# Mutating a nanobody against a cupin domain-containing protein

The target, a cupin domain-containing protein: MGYRIVDPDDVEVPEGRPCEYRSLTDAGDLDNMAVNLFRADPGEQVPLAYHYHETQEEAFFVLSGTLSVETPERTYEVPEGHLFTVDPESPQRAHNPEDADERVELLAVGAPPAPDDAVAYDPEDD

The starting nanobody, numbered sequentially along its chain: QVQLQESGGGLVQAGGSLRLSCAASGRTPPIQIMGWFRQAPGKEREFVTAIFWVGGNSNYADSVKGRFTISRDNAKNTAYLQMNSLKPEDTAVYYCAGSKNIETYSESAFAYWGQGTQVTVSS

This is the structural model for those sequences.
Amino acid sequence: MGYRIVDPDDVEVPEGRPCEYRSLTDAGDLDNMAVNLFRADPGEQVPLAYHYHETQEEAFFVLSGTLSVETPERTYEVPEGHLFTVDPESPQRAHNPEDADERVELLAVGAPPAPDDAVAYDPEDD
Amino acid sequence: QVQLQESGGGLVQAGGSLRLSCAASGRTPPIQIMGWFRQAPGKEREFVTAIFWVGGNSNYADSVKGRFTISRDNAKNTAYLQMNSLKPEDTAVYYCAGSKNIETYSESAFAYWGQGTQVTVSS
Repeated sequence: MGYRIVDPDDVEVPEGRPCEYRSLTDAGDLDNMAVNLFRADPGEQVPLAYHYHETQEEAFFVLSGTLSVETPERTYEVPEGHLFTVDPESPQRAHNPEDADERVELLAVGAPPAPDDAVAYDPEDD
Repeated sequence: QVQLQESGGGLVQAGGSLRLSCAASGRTPPIQIMGWFRQAPGKEREFVTAIFWVGGNSNYADSVKGRFTISRDNAKNTAYLQMNSLKPEDTAVYYCAGSKNIETYSESAFAYWGQGTQVTVSS
């Protein structure tokens, strides 16, 4: 039981991610959802690879810039101030294109928390 | 029991090439990423490269980009590391590693490790 304010600038950026990632989940002591901040320069991507989650639904709220999301249906362009939602078993790759004019910043929320829930997807696999 | 086994290490002159292999034997674990780490004497183990089993996406440490190429043969449960233009600084024990976590290349995400193979690059 309790309340916390998290300043993202106090959260460490770990190695091994394809863009700047901060876990507000851990810093906020959240148990029932994941809340993460991503900042991707032009040419960077949010996930390591095209993937889907077996059970987790995700939401991406774009704080600045424009987020490009590749999916099997089409590529979506999500402008600043908009929410993009992803159902379980829906492959996607969120990124900032190489030719973008600015960095994209987004808040990602996922529920339920689901370690080992993500599965790599090959968009070229027929 | 799952085993990762490296092969192909050895002694090579600077500017030369080597190809490492990493074969999975026994029961195949739910590995989604195969990678290579290396550890030089007196140094911490460092990420070299990794590849996704599905899709073939790969990533390289800056120090090896353009010189090293990772590939995989899913039918043989084997990953390969082609090392070209080798430098004395590449001298290290090279470890094959596997991960089921597709969110990060952080070393702590890799749960499966080979015993390592020595690569020595002479000047």

All structures and changes in binding described here came from computation, not experiment.

Variant 1. The nanobody received lysine in place of Ile102, tryptophan in place of Glu103 and asparagine in place of Tyr105, all in CDR3. Ile102 had rested against the target's His51, Ala118, Val119 and Ala120. The backbones of Glu103 and Tyr105 had hydrogen-bonded to target Arg17 and Gly16, respectively, and Tyr105 also touched target Leu48. The variant was predicted to bind far worse than the starting design, which remained the reference. It could not be placed reliably on the target, although putting a charge against a largely nonpolar patch was one plausible cost.

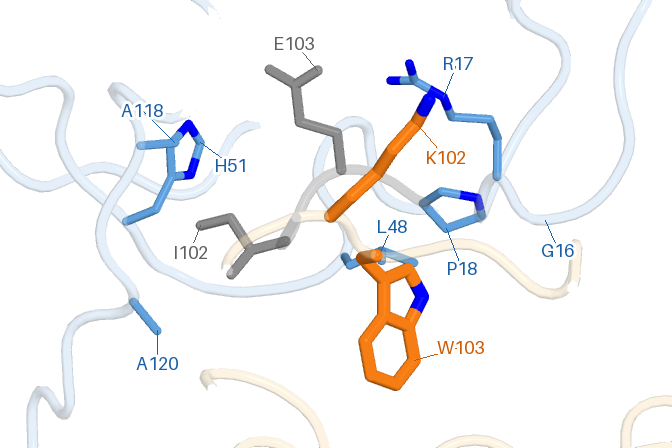
Trp103 and Lys102 are laid onto the earlier pose near target Arg17, His51 and Ala118, with old side chains gray, new ones orange and target residues blue. Each close-up shows one of several predicted models, with close polar atoms joined by dashes; a bond that most other predictions lack is treated as absent in the text.

Variant 2. Aspartate went in place of Pro29 in CDR1, with isoleucine in place of Phe52 and aspartate in place of Asn57 in CDR2. Pro29 had no lasting contact, Phe52 lay against target Leu48, Ala49 and Ala120, and Asn57 grazed Leu48 and Ala49. Predicted affinity was higher, and this became the reference. Asp29 stayed clear of the target, Ile52 kept Leu48 and Ala49, and Asp57 additionally brushed target Gln45 and Tyr50. Binder Phe47 and Asn59 settled against target Gly16, while CDR3 lost its hydrogen bonds to that residue. The smaller side chain at 52 may have allowed a closer fit, but no single mutation could be credited.

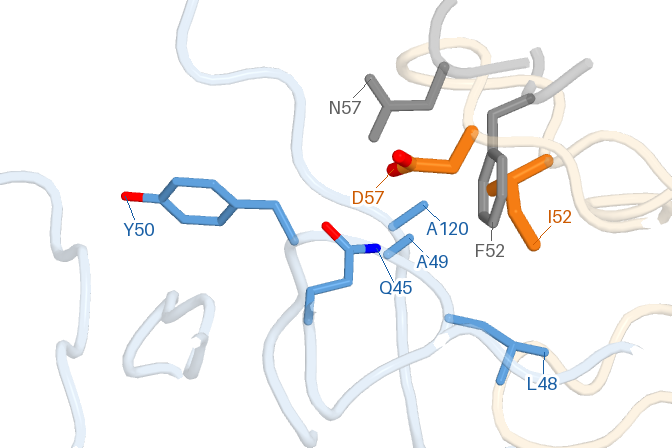
Isoleucine in place of Phe52 and aspartate in place of Asn57 appear with target Gln45, Leu48 and Ala49.

Variant 3. The only mutation was valine in place of Ile33, a CDR1 residue that lightly touched target Leu48. It was predicted to boost binding and was carried forward. Val33, shorter by a methylene group, made no persistent target contact, so its contacts did not explain the gain.

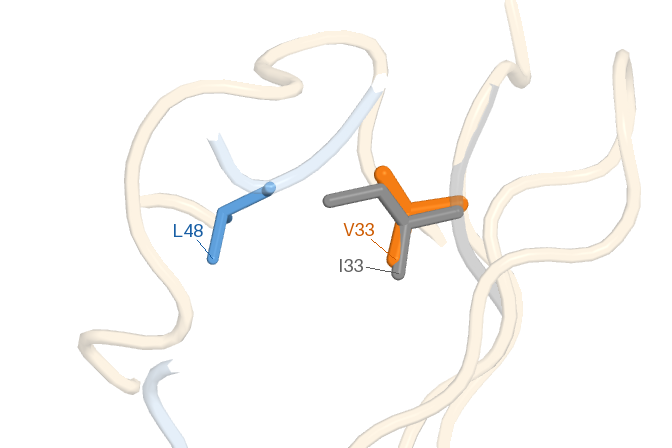
Valine in place of Ile33 is shown with target Leu48.

Variant 4. Glycine was put in place of Asp57, and threonine in place of Lys100 in CDR3. In the updated reference, Asp57 hydrogen-bonded to target Gln45 and Lys100 leaned on target Asp116. Predicted affinity was far lower, and both mutations were dropped. Neither new residue held a target contact. Binder Asn59 also left target Gly16 and Pro18, and framework Asp62 lost its backbone hydrogen bond to target Glu15. The shorter residues probably could not reach their former partners.

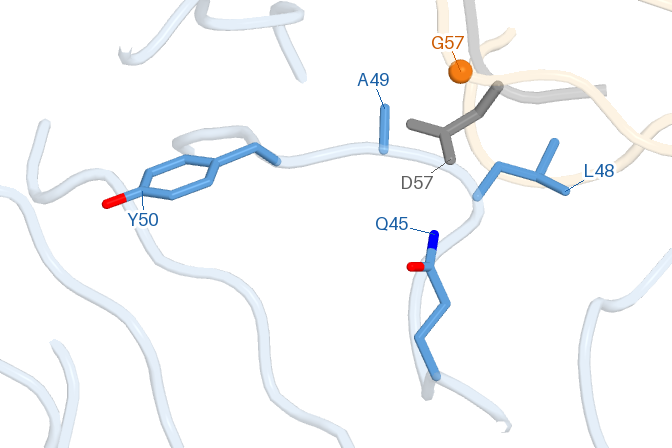
Glycine in place of Asp57 is shown with target Gln45, Leu48, Ala49 and Tyr50.

Variant 5. Proline in place of Asp57 and phenylalanine in place of Lys100 altered the same partners of target Gln45 and Asp116. The pair was predicted to diminish binding greatly, so the reference stood. No trustworthy pose emerged. Proline restricts the backbone and lacks a polar side chain, while phenylalanine offers an aspartate no opposite charge, so either could have contributed.

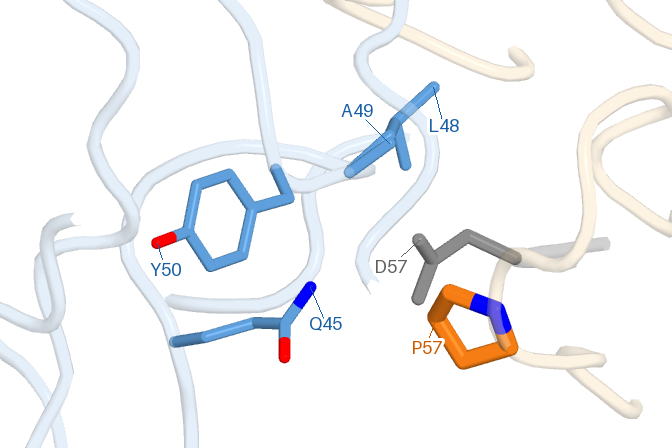
Proline in place of Asp57 appears with target Gln45, Leu48, Ala49 and Tyr50.

Variant 6. This variant carried tyrosine in place of Gly55, a CDR2 residue that skimmed target Asp122, and aspartate in place of Lys100, the neighbor of target Asp116. It was predicted to bind much worse and was set aside. Tyr55 spread across target Ala49, Tyr50 and Tyr121 through Pro123, hydrogen-bonding to the Tyr50 backbone. However, the nanobody shifted, its Val54 left target Tyr121 and Asp122, and Asp100 sat close to the similarly negative Asp116. Repulsion, displacement by the bulky ring, or both may have outweighed the added contacts.

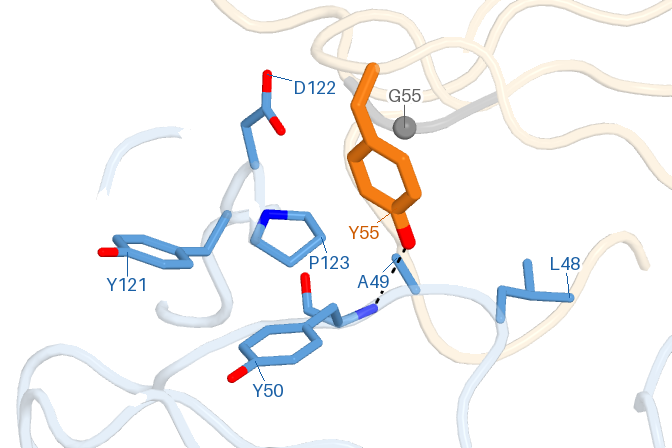
Tyrosine in place of Gly55 is drawn with target Ala49, Tyr50, Tyr121, Asp122 and Pro123.

Variant 7. Arginine was tried in place of Ser106, a CDR3 residue without a regular target partner. Predicted affinity was about the same, and serine was retained. Arg106 formed a salt bridge with target Asp26, as did binder Lys100 with target Asp116. Such pairs often barely repay the cost of shedding water and immobilizing long side chains, which may have been the case here.

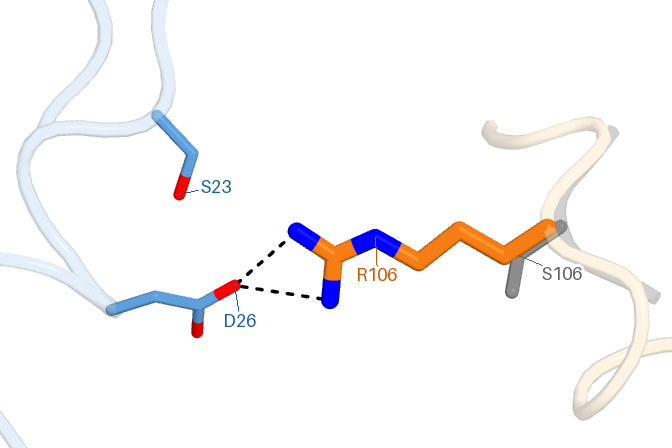
Arginine in place of Ser106 is shown with target Ser23 and Asp26.

Variant 8. The mutations were leucine in place of Val54, serine in place of Asp57 and serine in place of Ile102. On the target, Val54 had covered Ala120 through Asp122, Asp57 had bonded to Gln45, and Ile102 had covered His51 and Ala118 through Ala120. Together they were predicted to diminish binding sharply, and none was kept. The pose was too uncertain to interpret, though a small, polar serine seemed a poor substitute for the hydrophobic bulk of Ile102.

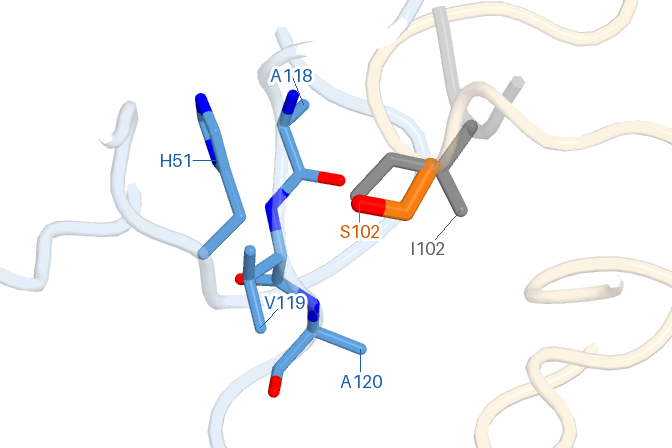
Serine in place of Ile102 appears with target His51, Ala118, Val119 and Ala120.

Variant 9. Glutamate in place of Asp57 and glutamine in place of Asn59 each lengthened a CDR2 side chain by a methylene group. Asp57 had bonded to target Gln45, and Asn59 had rested on target Gly16 and Pro18. Predicted affinity was much lower, leaving the reference unchanged. Gln59 kept the same partners, whereas Glu57 lay against target Ala49 without the Gln45 bond. This suggested that reach mattered at 57 as well as charge, although the mutations were not separated.

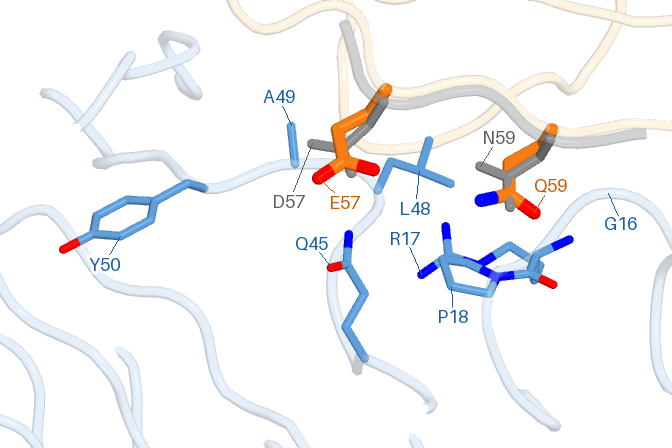
Glutamine in place of Asn59 and glutamate in place of Asp57 appear with target Gly16, Pro18, Gln45 and Ala49.

Variant 10. CDR3 received arginine in place of Lys100 and threonine in place of Asn101. Lys100 had pressed against target Asp116, which Asn101 only grazed. The variant was predicted to bind worse and was not adopted. Arg100 formed a salt bridge with Asp116, and Thr101 hydrogen-bonded to the backbone of target Pro115. These favorable-looking contacts did not account for the loss.

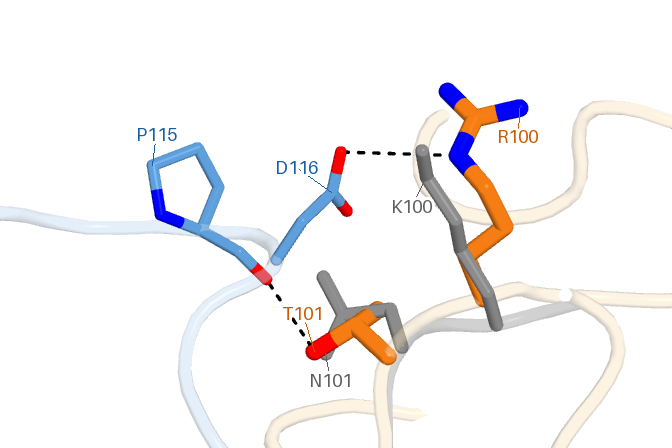
Threonine in place of Asn101 and arginine in place of Lys100 appear with target Pro115 and Asp116.

Variant 11. CDR2 received leucine in place of Trp53, which had no sustained target contact, and glycine in place of Asn59, which lay on target Gly16 and Pro18. The variant was predicted to bind better and became the reference. Leu53 likewise lacked a partner, and Gly59 merely brushed Gly16. Less bulk or a more flexible backbone may have helped the loop settle, but the contacts offered no clear explanation.

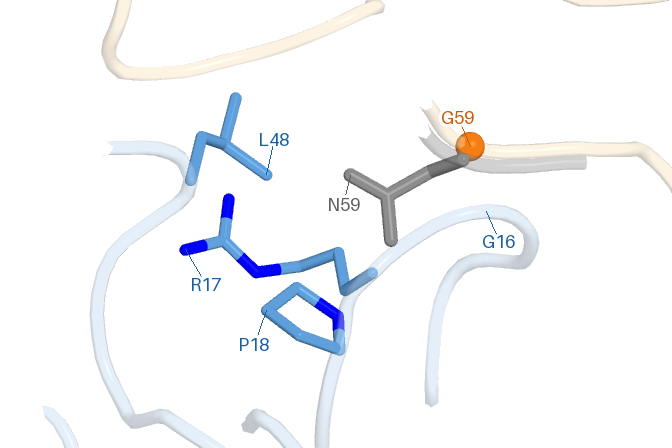
Glycine in place of Asn59 is drawn with target Gly16, Arg17, Pro18 and Leu48.

Variant 12. Leucine went in place of Ile52, tyrosine in place of Asp57 and glycine in place of Tyr105. On the target, Ile52 had touched Ala49, Asp57 had bonded to Gln45, and Tyr105 had lain against Gly16 and Leu48. Predicted affinity was far lower, so the reference held. Leu52 touched Leu48 and Ala49, Tyr57 traded Gln45 for hydrogen bonds to the target backbone at Gly16 and Arg17, and Gly105 lost steady contact. Binder Val54, Lys100 and Ile102 each gave up some packing, suggesting that the disturbance spread across the interface.

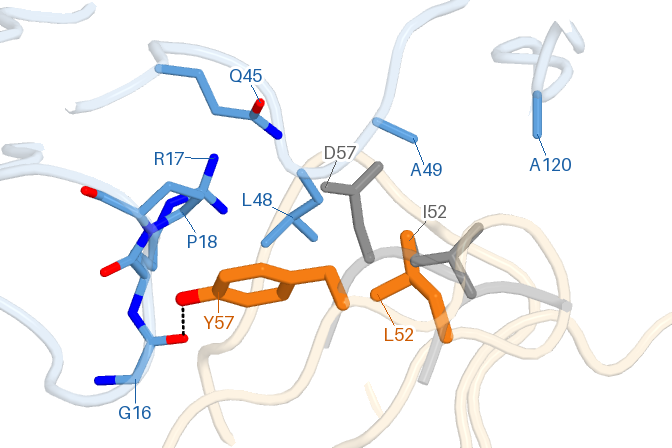
Tyrosine in place of Asp57 and leucine in place of Ile52 appear with target Gly16, Arg17, Gln45, Leu48 and Ala49.

Variant 13. Methionine was tried in place of Ile102, which sat against target His51, Ala118, Val119 and Ala120. Predicted binding was essentially unchanged, and isoleucine stayed. Met102 exchanged Val119 for target Ala49 and kept the rest, suggesting that this patch tolerated another hydrophobic side chain of similar size.

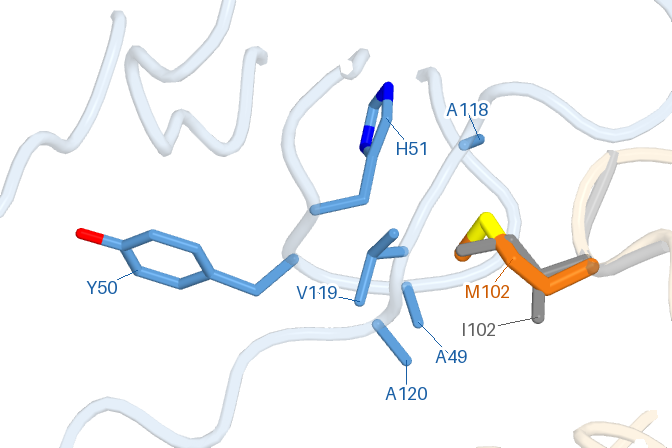
Methionine in place of Ile102 is shown with target Ala49, His51 and Ala118 through Ala120.

Variant 14. Serine went in place of Asn101, which in the current reference hydrogen-bonded to the backbone of target Pro115. The variant was predicted to bind about equally well and was not carried forward. Ser101 bonded to the same backbone, so the smaller polar residue apparently did the same job.

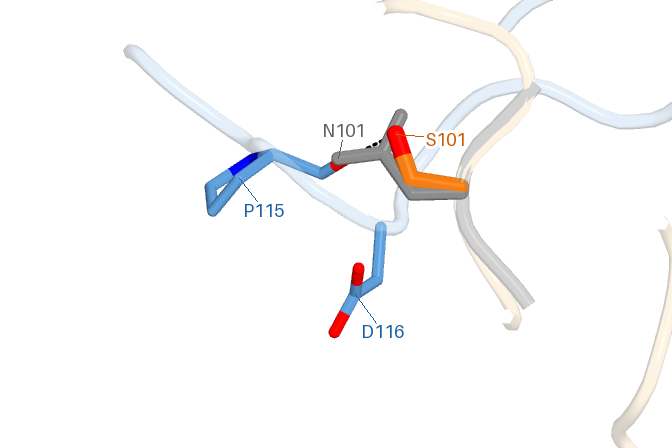
Serine in place of Asn101 is drawn with target Pro115 and Asp116.

Variant 15. Arginine in place of Lys100, the partner of target Asp116, was tested alone. Predicted affinity held about level, and lysine remained. Arg100 still lay against Asp116, although binder Asn101 lost its bond to target Pro115. Either positive side chain seemed acceptable. That pointed to Thr101, or the combination, as the problem in variant 10, though the reference had since changed.

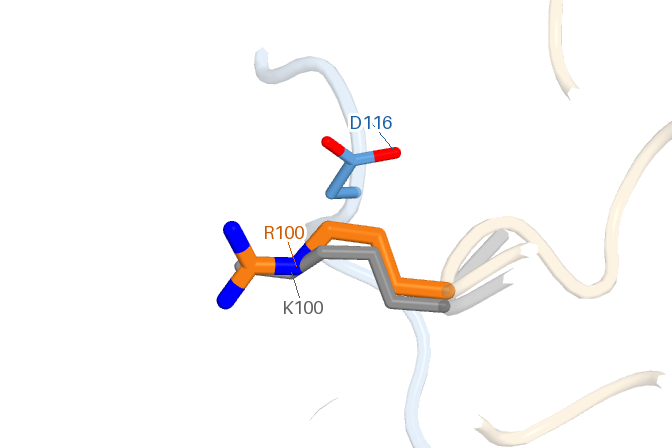
Arginine in place of Lys100 is shown with target Asp116.

The best design was variant 11, predicted to bind far better than the starting nanobody. It had a confidently modelled interface and had acquired Asp29, Val33, Ile52, Leu53, Asp57 and Gly59.

Its sequence: QVQLQESGGGLVQAGGSLRLSCAASGRTDPIQVMGWFRQAPGKEREFVTAIILVGGDSGYADSVKGRFTISRDNAKNTAYLQMNSLKPEDTAVYYCAGSKNIETYSESAFAYWGQGTQVTVSS

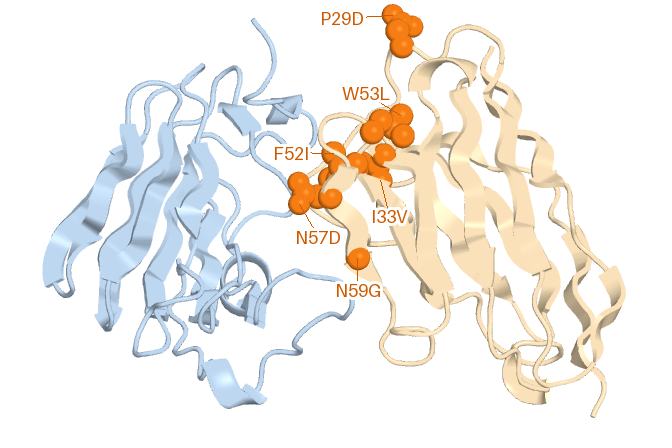
The final complex shows the target in pale blue and the binder in pale orange, with side chains that differ from the start as orange spheres.

The predictions favored a binder with hydrophobic side chains at Ile52, Val54 and Ile102, facing target Ala49, His51 and Ala118 through Asp122, and with aromatic Tyr105 against target Gly16 and Leu48. Hydrogen bonds completed the interface, from binder Gln32 to the target backbone at Ala118 and Ala120, and from binder Glu103 to target Arg17 and His53. The preferred designs also had a short aspartate at 57 for target Gln45, lysine or arginine at 100 beside target Asp116, and asparagine or serine at 101 for target Pro115.

Predicted gains came with smaller residues at binder positions 33, 52, 53 and 59, although only Val33 was tested alone, while extra salt bridges brought no evident benefit. The predictions argued against replacing Asp57, removing the positive charge at 100, adding bulk at 55, making 102 polar or charged, or losing the ring at 105, with the caution that each of these changes was tried only alongside others.